Scientist: The target is a zinc ribbon domain-containing protein from Clostridium: MFCKACGKEVGDEDSFCKYCGKQLKEVEKDYTISYKILWYDMCYFGNREKIKEKGSFISTIKVSSMNKLDASSKAMYKIKEIYNDIYSNYHWREWNYIIMCIY

The starting binder is a nanobody: QVQLQESGGGLVQAGGSLRVSCAASGRTISNDVVAWFRQAPGKEREFLAAMNKKDIPAYGDSVRGRFTISRDYAKNSVDLQLDGLRPEDTAVYYCAASRRPPFPQDEEDYDYWGQGTQVTVSS

Where do they meet?

Colleague: Along the target's strands and a neighbouring helix and loop. I number each chain sequentially, without an antibody scheme. In the binder's CDR2, the backbones of P57 and Y59 hydrogen-bond to target S59 and I58, A58 rests on target F57, I56 meets target I82, and K54 forms a salt bridge with target D85. Framework D61 pairs with target K36. CDR3 covers an aromatic patch that includes target W39, Y87 and Y90. All structures and binding outcomes here are computational estimates, and none has been measured.

Scientist: What do F103S and Q105N do together in CDR3?

Colleague: They are predicted to destabilize the complex greatly. Binder F103 lies against target W39, Y87, Y90 and R93, while Q105 touches target W39 and hydrogen-bonds to the backbone of target S56. With both shortened, the model finds no reliable placement for the binder, perhaps because too much packing is lost. The starting sequence remains the baseline, the best design so far.

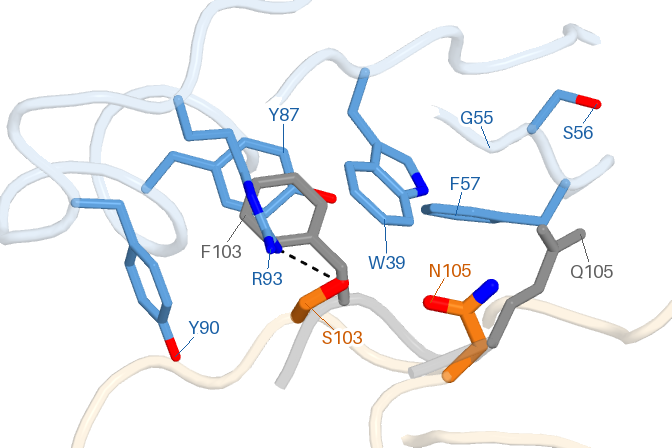
F103S and Q105N near target W39, S56, Y87, Y90 and R93, with old side chains gray, new ones orange and target residues blue. Throughout, dashed lines are the polar contacts of just the one model drawn; some don't hold up in repeat predictions, and the text doesn't count them.

Scientist: How about D32Y in CDR1 with P102F in CDR3?

Colleague: The predicted effect is positive, and both enter the baseline. Proline only grazes target Y87 and Y90, whereas phenylalanine packs against both and against target R93. Nearby, binder F103 trades target W39 and Y87 for F57, and binder P101 swaps its hydrogen bond to target Y90 for packing. Position 32 makes no lasting contact either way, so aromatic packing at 102 is a plausible cause, though the mutations are not separated.

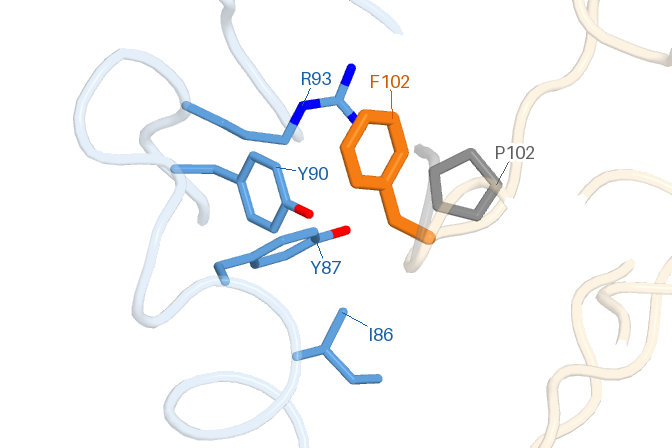
P102F beside target I86, Y87, Y90 and R93.

Scientist: And F103W, next door?

Colleague: It scores above the baseline and is carried forward. Tryptophan keeps the contact with target F57 and reaches Y83 and I86 on the target helix, while binder F102 also picks up I86. The larger ring probably helps by spanning the hydrophobic surface between strand and helix.

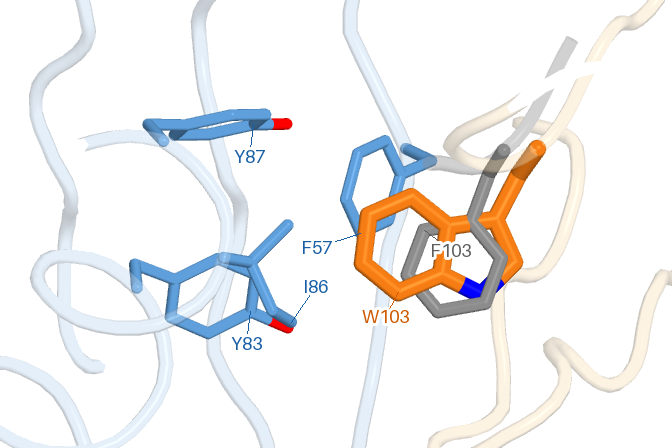
F103W among target F57, Y83, I86 and Y87.

Scientist: What about K54G and Y59E in CDR2, with Q105Y?

Colleague: That design is far less likely to bind, by the model, and has no dependable pose. Glycine cannot keep the salt bridge to target D85, glutamate replaces a ring lying on target I58, and tyrosine may not preserve the hydrogen bond to target S56. Any of these could contribute.

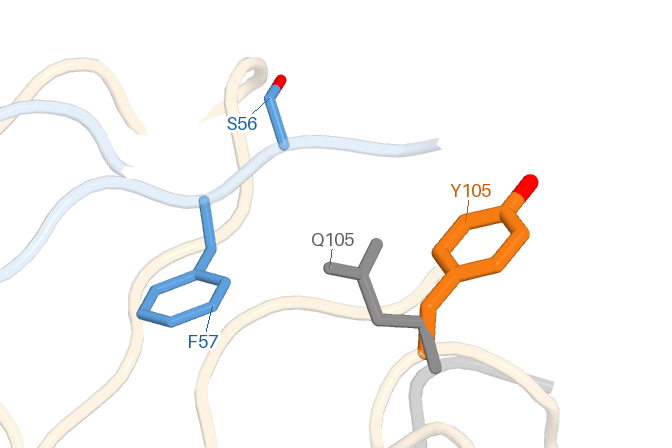
Q105Y laid onto the earlier design's pose, with target S56 and F57.

Scientist: How do P101W and D109E fare in CDR3?

Colleague: They score far below the baseline. Binder P101 only brushes target Y90 at this stage. Tryptophan adds a hydrogen bond to the backbone of target I86, but binder F102 loses target W92, which suggests that the bulky ring disturbs its neighbour. Neither acid at 109 makes a steady contact.

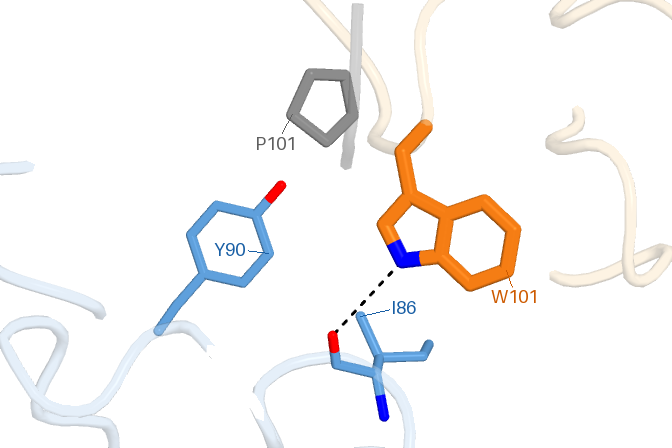
P101W with target I86 and Y90.

Scientist: What happens with D106N, also in CDR3?

Colleague: It is predicted to be neutral, so D106 stays. In the starting design this aspartate pairs with target R93 and sits near the like charge of target E53. In the baseline it has no persistent contact, nor does asparagine, which may be why the charge matters little here.

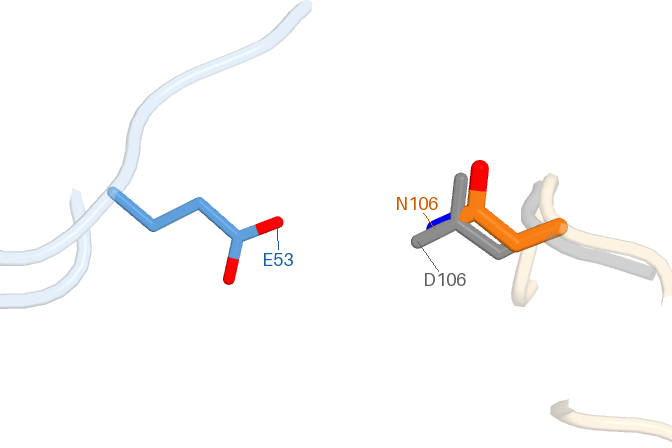
D106N shown with target E53.

Scientist: Suppose we combine W103E, Q105N and D109E.

Colleague: The predicted effect is strongly negative, and the binder cannot be placed with confidence. A charged glutamate replaces the ring covering target F57, Y83 and I86, a likely mismatch for that surface. But the side chain bonding to target S56 is also shortened and the acid at 109 lengthened, so the cause is unresolved.

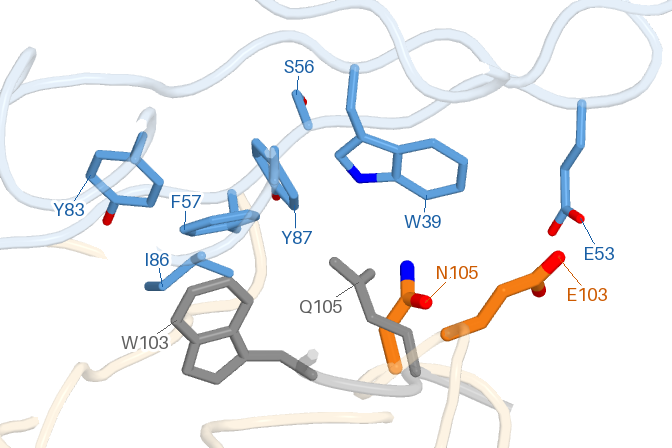
W103E and Q105N laid onto the earlier design's pose, with target W39, E53, S56, F57, Y83 and I86.

Scientist: And A58V alone, in CDR2?

Colleague: It is predicted to be highly deleterious, with no convincing pose. Alanine sits against target F57, between the two binder residues whose backbones bond to that strand. I infer that there is too little room for a branched valine.

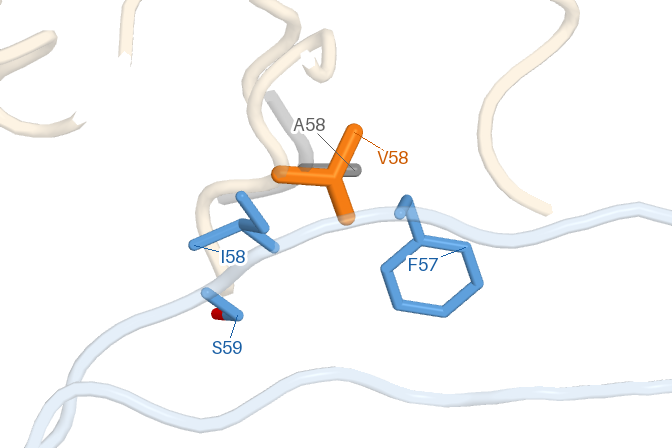
A58V beside target F57, I58 and S59.

Scientist: What about just Q105N and D109E?

Colleague: The pair scores far below the baseline and yields no trustworthy pose, even with W103 present. Binder D109 has no steady partner to lose, so suspicion falls on Q105 and its bond to target S56, though this design cannot settle it.

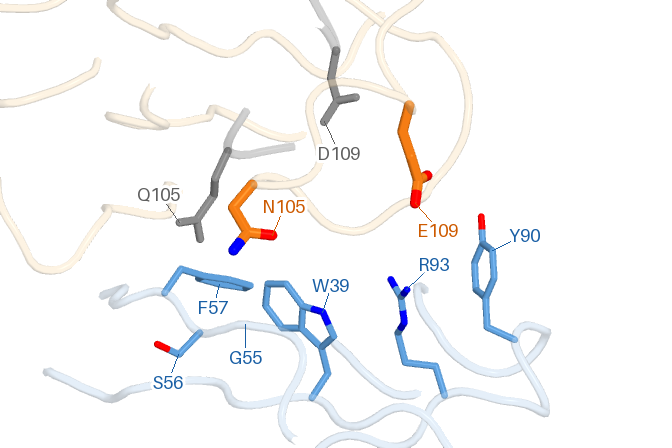
Q105N and D109E with target W39, G55, S56, F57, Y90 and R93.

Scientist: And W103S with Q105N?

Colleague: They are predicted to destabilize the complex severely. Serine cannot cover target F57, Y83 and I86 as tryptophan does, and asparagine has less reach toward target S56. The pose is too uncertain to show what either does instead.

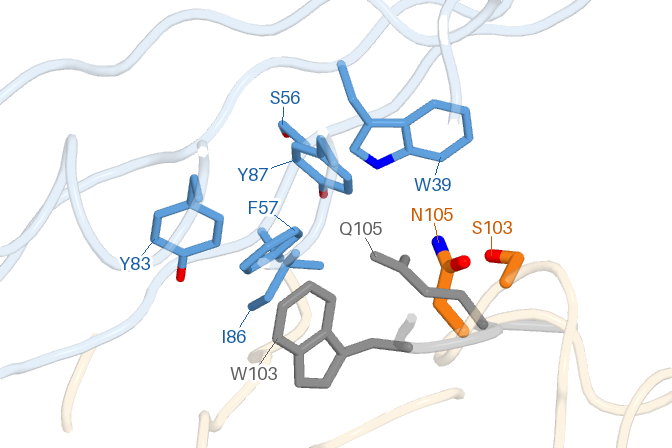
W103S and Q105N laid onto the earlier design's pose, with target W39, S56, F57, Y83 and I86.

Scientist: How does I56F in CDR2 do with F102W?

Colleague: By the model, binding becomes much less likely, and no clear pose emerges. Binder I56 rests on target I82, and F102 nestles among target I86, Y87, Y90, W92 and R93. Both replacements are larger, so either might overfill its space.

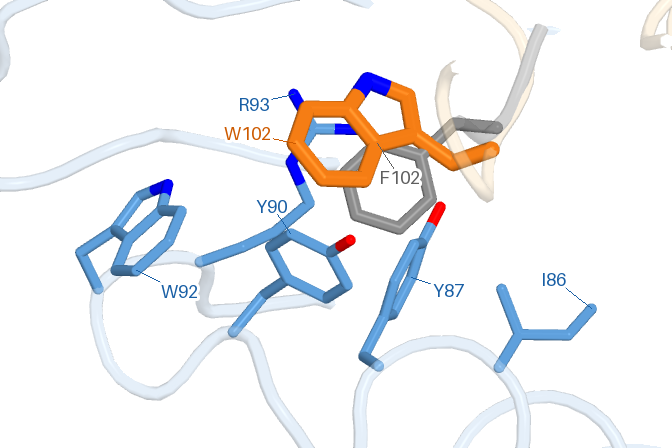
F102W among target I86, Y87, Y90, W92 and R93.

Scientist: What does Q105N do by itself?

Colleague: Its predicted effect is strongly negative, leaving no reliable pose. Asparagine keeps the amide but is one methylene shorter, and from this version of the loop it may not reach the backbone of target S56. That mutation could suffice to explain the other designs carrying it on this baseline.

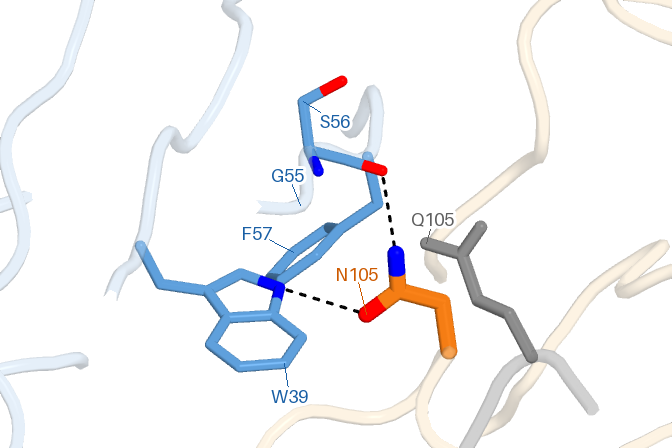
Q105N near target W39, G55, S56 and F57.

Scientist: And P101W by itself?

Colleague: It scores far below the baseline, so it needs no help from D109E to do harm. Tryptophan merely skims target Y90, as proline does, and binder F102 again loses target W92. Added bulk or the loss of proline's rigidity may shift the loop.

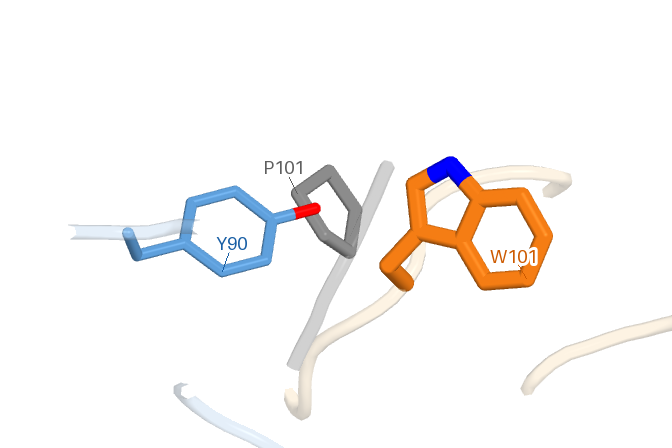
P101W next to target Y90.

Scientist: What about W103S, P104S and Q105N together?

Colleague: They are predicted to stabilize the complex, and all three join the baseline. S103 retains only target F57, and S104 lightly touches target W39 and R93, where proline has no steady contact. N105 keeps the bond to target S56, adds one to target W39 and packs against target G55. Binder D106 now meets target W39, D109 forms a salt bridge with target R93, and K54 reaches target I86. In exchange, binder Y59 and F102 lose packing on target I58 and I86, respectively.

Since W103S with Q105N scores so poorly, P104S makes the difference in this combination. Removing proline probably frees the backbone to seat the shorter side chains.

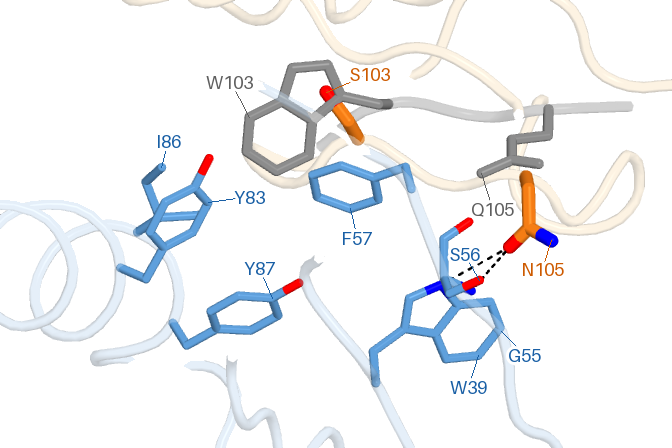
W103S and Q105N with target W39, G55, S56, F57, Y83 and I86.

Scientist: From there, what does S104D do?

Colleague: It is predicted to be strongly deleterious. Aspartate gains packing on target W39 and a salt bridge to target R93, and binder F102 regains target I86. However, binder K54, S103 and N105 lose their packing on target I86, F57 and G55, respectively. An attractive local pairing may pull the rest of the interface out of position.

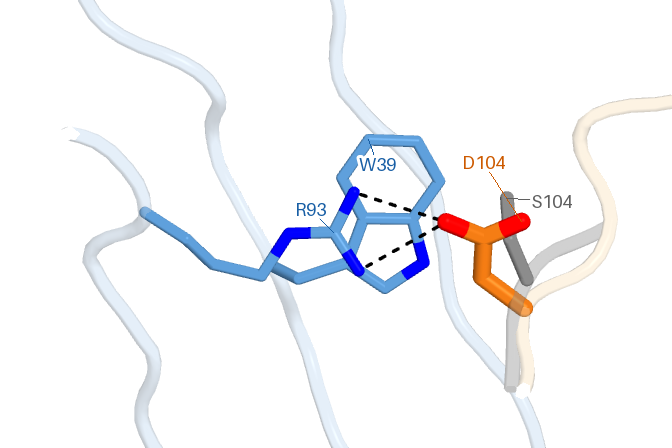
S104D with target W39 and R93.

Scientist: How about I56P, Y59F and S103D?

Colleague: That design scores far below the baseline. P56 keeps target I82 and adds target I61, and F59 preserves the backbone bond to target I58. But D103 hardly touches target F57, and binder K54 and N105 lose target I86 and G55. A charge beside that hydrophobic surface may be costly, although the CDR2 mutations could share the blame.

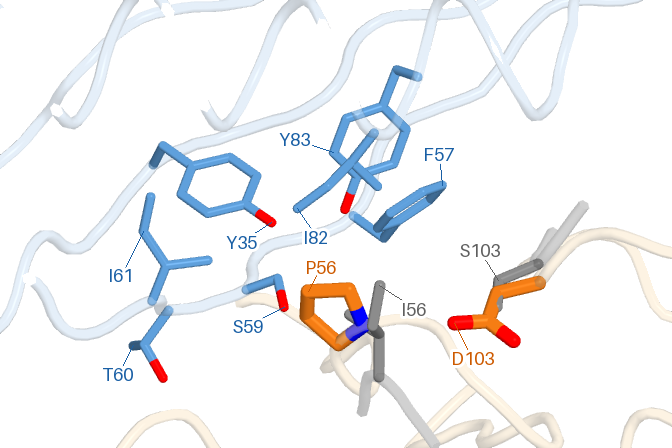
I56P and S103D with target Y35, F57, S59, I61, I82 and Y83.

Scientist: And P101G with D109I?

Colleague: The predicted effect is very negative, with no settled pose. In this baseline, binder P101 lies against target I86 and Y90, and D109 pairs with target R93. Glycine removes the ring and probably loosens the loop, while isoleucine cannot form a salt bridge.

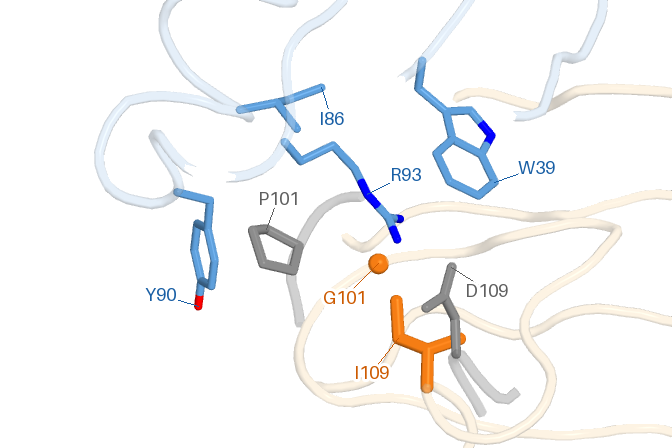
P101G and D109I laid onto the earlier design's pose, with target W39, I86, Y90 and R93.

Scientist: What do S103R and D109Y do?

Colleague: They are predicted to destabilize the complex greatly, leaving its arrangement uncertain. Arginine puts a long, charged side chain where serine meets target F57, and tyrosine removes the charge paired with target R93. Either could be responsible.

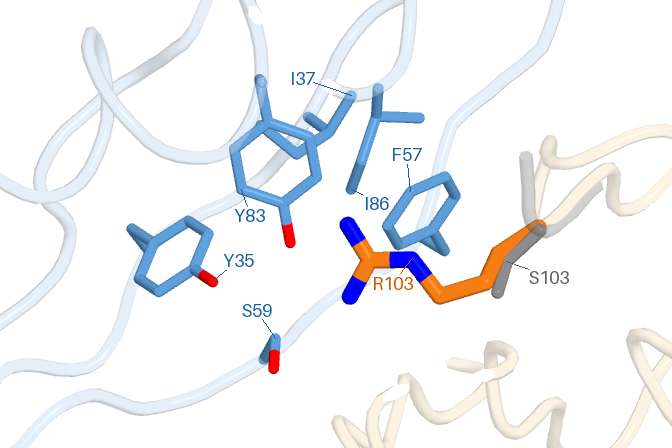
S103R laid onto the earlier design's pose, with target Y35, I37, F57, S59, Y83 and I86.

Scientist: Which design is best overall?

Colleague: The one carrying D32Y, P102F, F103S, P104S and Q105N. It scores far above the start, with moderate confidence in its predicted interface: QVQLQESGGGLVQAGGSLRVSCAASGRTISNYVVAWFRQAPGKEREFLAAMNKKDIPAYGDSVRGRFTISRDYAKNSVDLQLDGLRPEDTAVYYCAASRRPFSSNDEEDYDYWGQGTQVTVSS

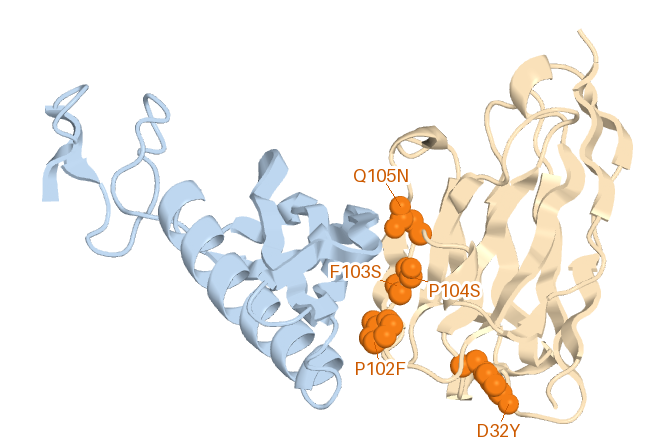
The whole final complex, with the target pale blue, the binder pale orange and side chains that differ from the start as orange spheres.

Scientist: So what does this target want from a binder?

Colleague: The predictions favor a CDR2 whose backbone pairs with target I58 and S59, with a small alanine at 58 against target F57. Around it, the best design keeps hydrophobic I56 on target I82, and salt bridges from K54 and D61 to target D85 and K36.

In CDR3, they favor proline at 101 and phenylalanine at 102 against the target's helix and aromatic loop, and an amide at 105 bonding to target S56. Positions 103 to 105 are best chosen together: with proline at 104, the model prefers W103 and Q105, but it ranks S103, S104 and N105 higher still, with D109 reaching target R93.

They disfavor extra bulk at 58 or 101, aspartate at 104, and asparagine at 105 while P104 remains. Designs with a charge at 103 or no acid at 109 also score poorly, though those changes always come with others. A new hydrogen bond or salt bridge seems to be a poor trade when it displaces the packing around it.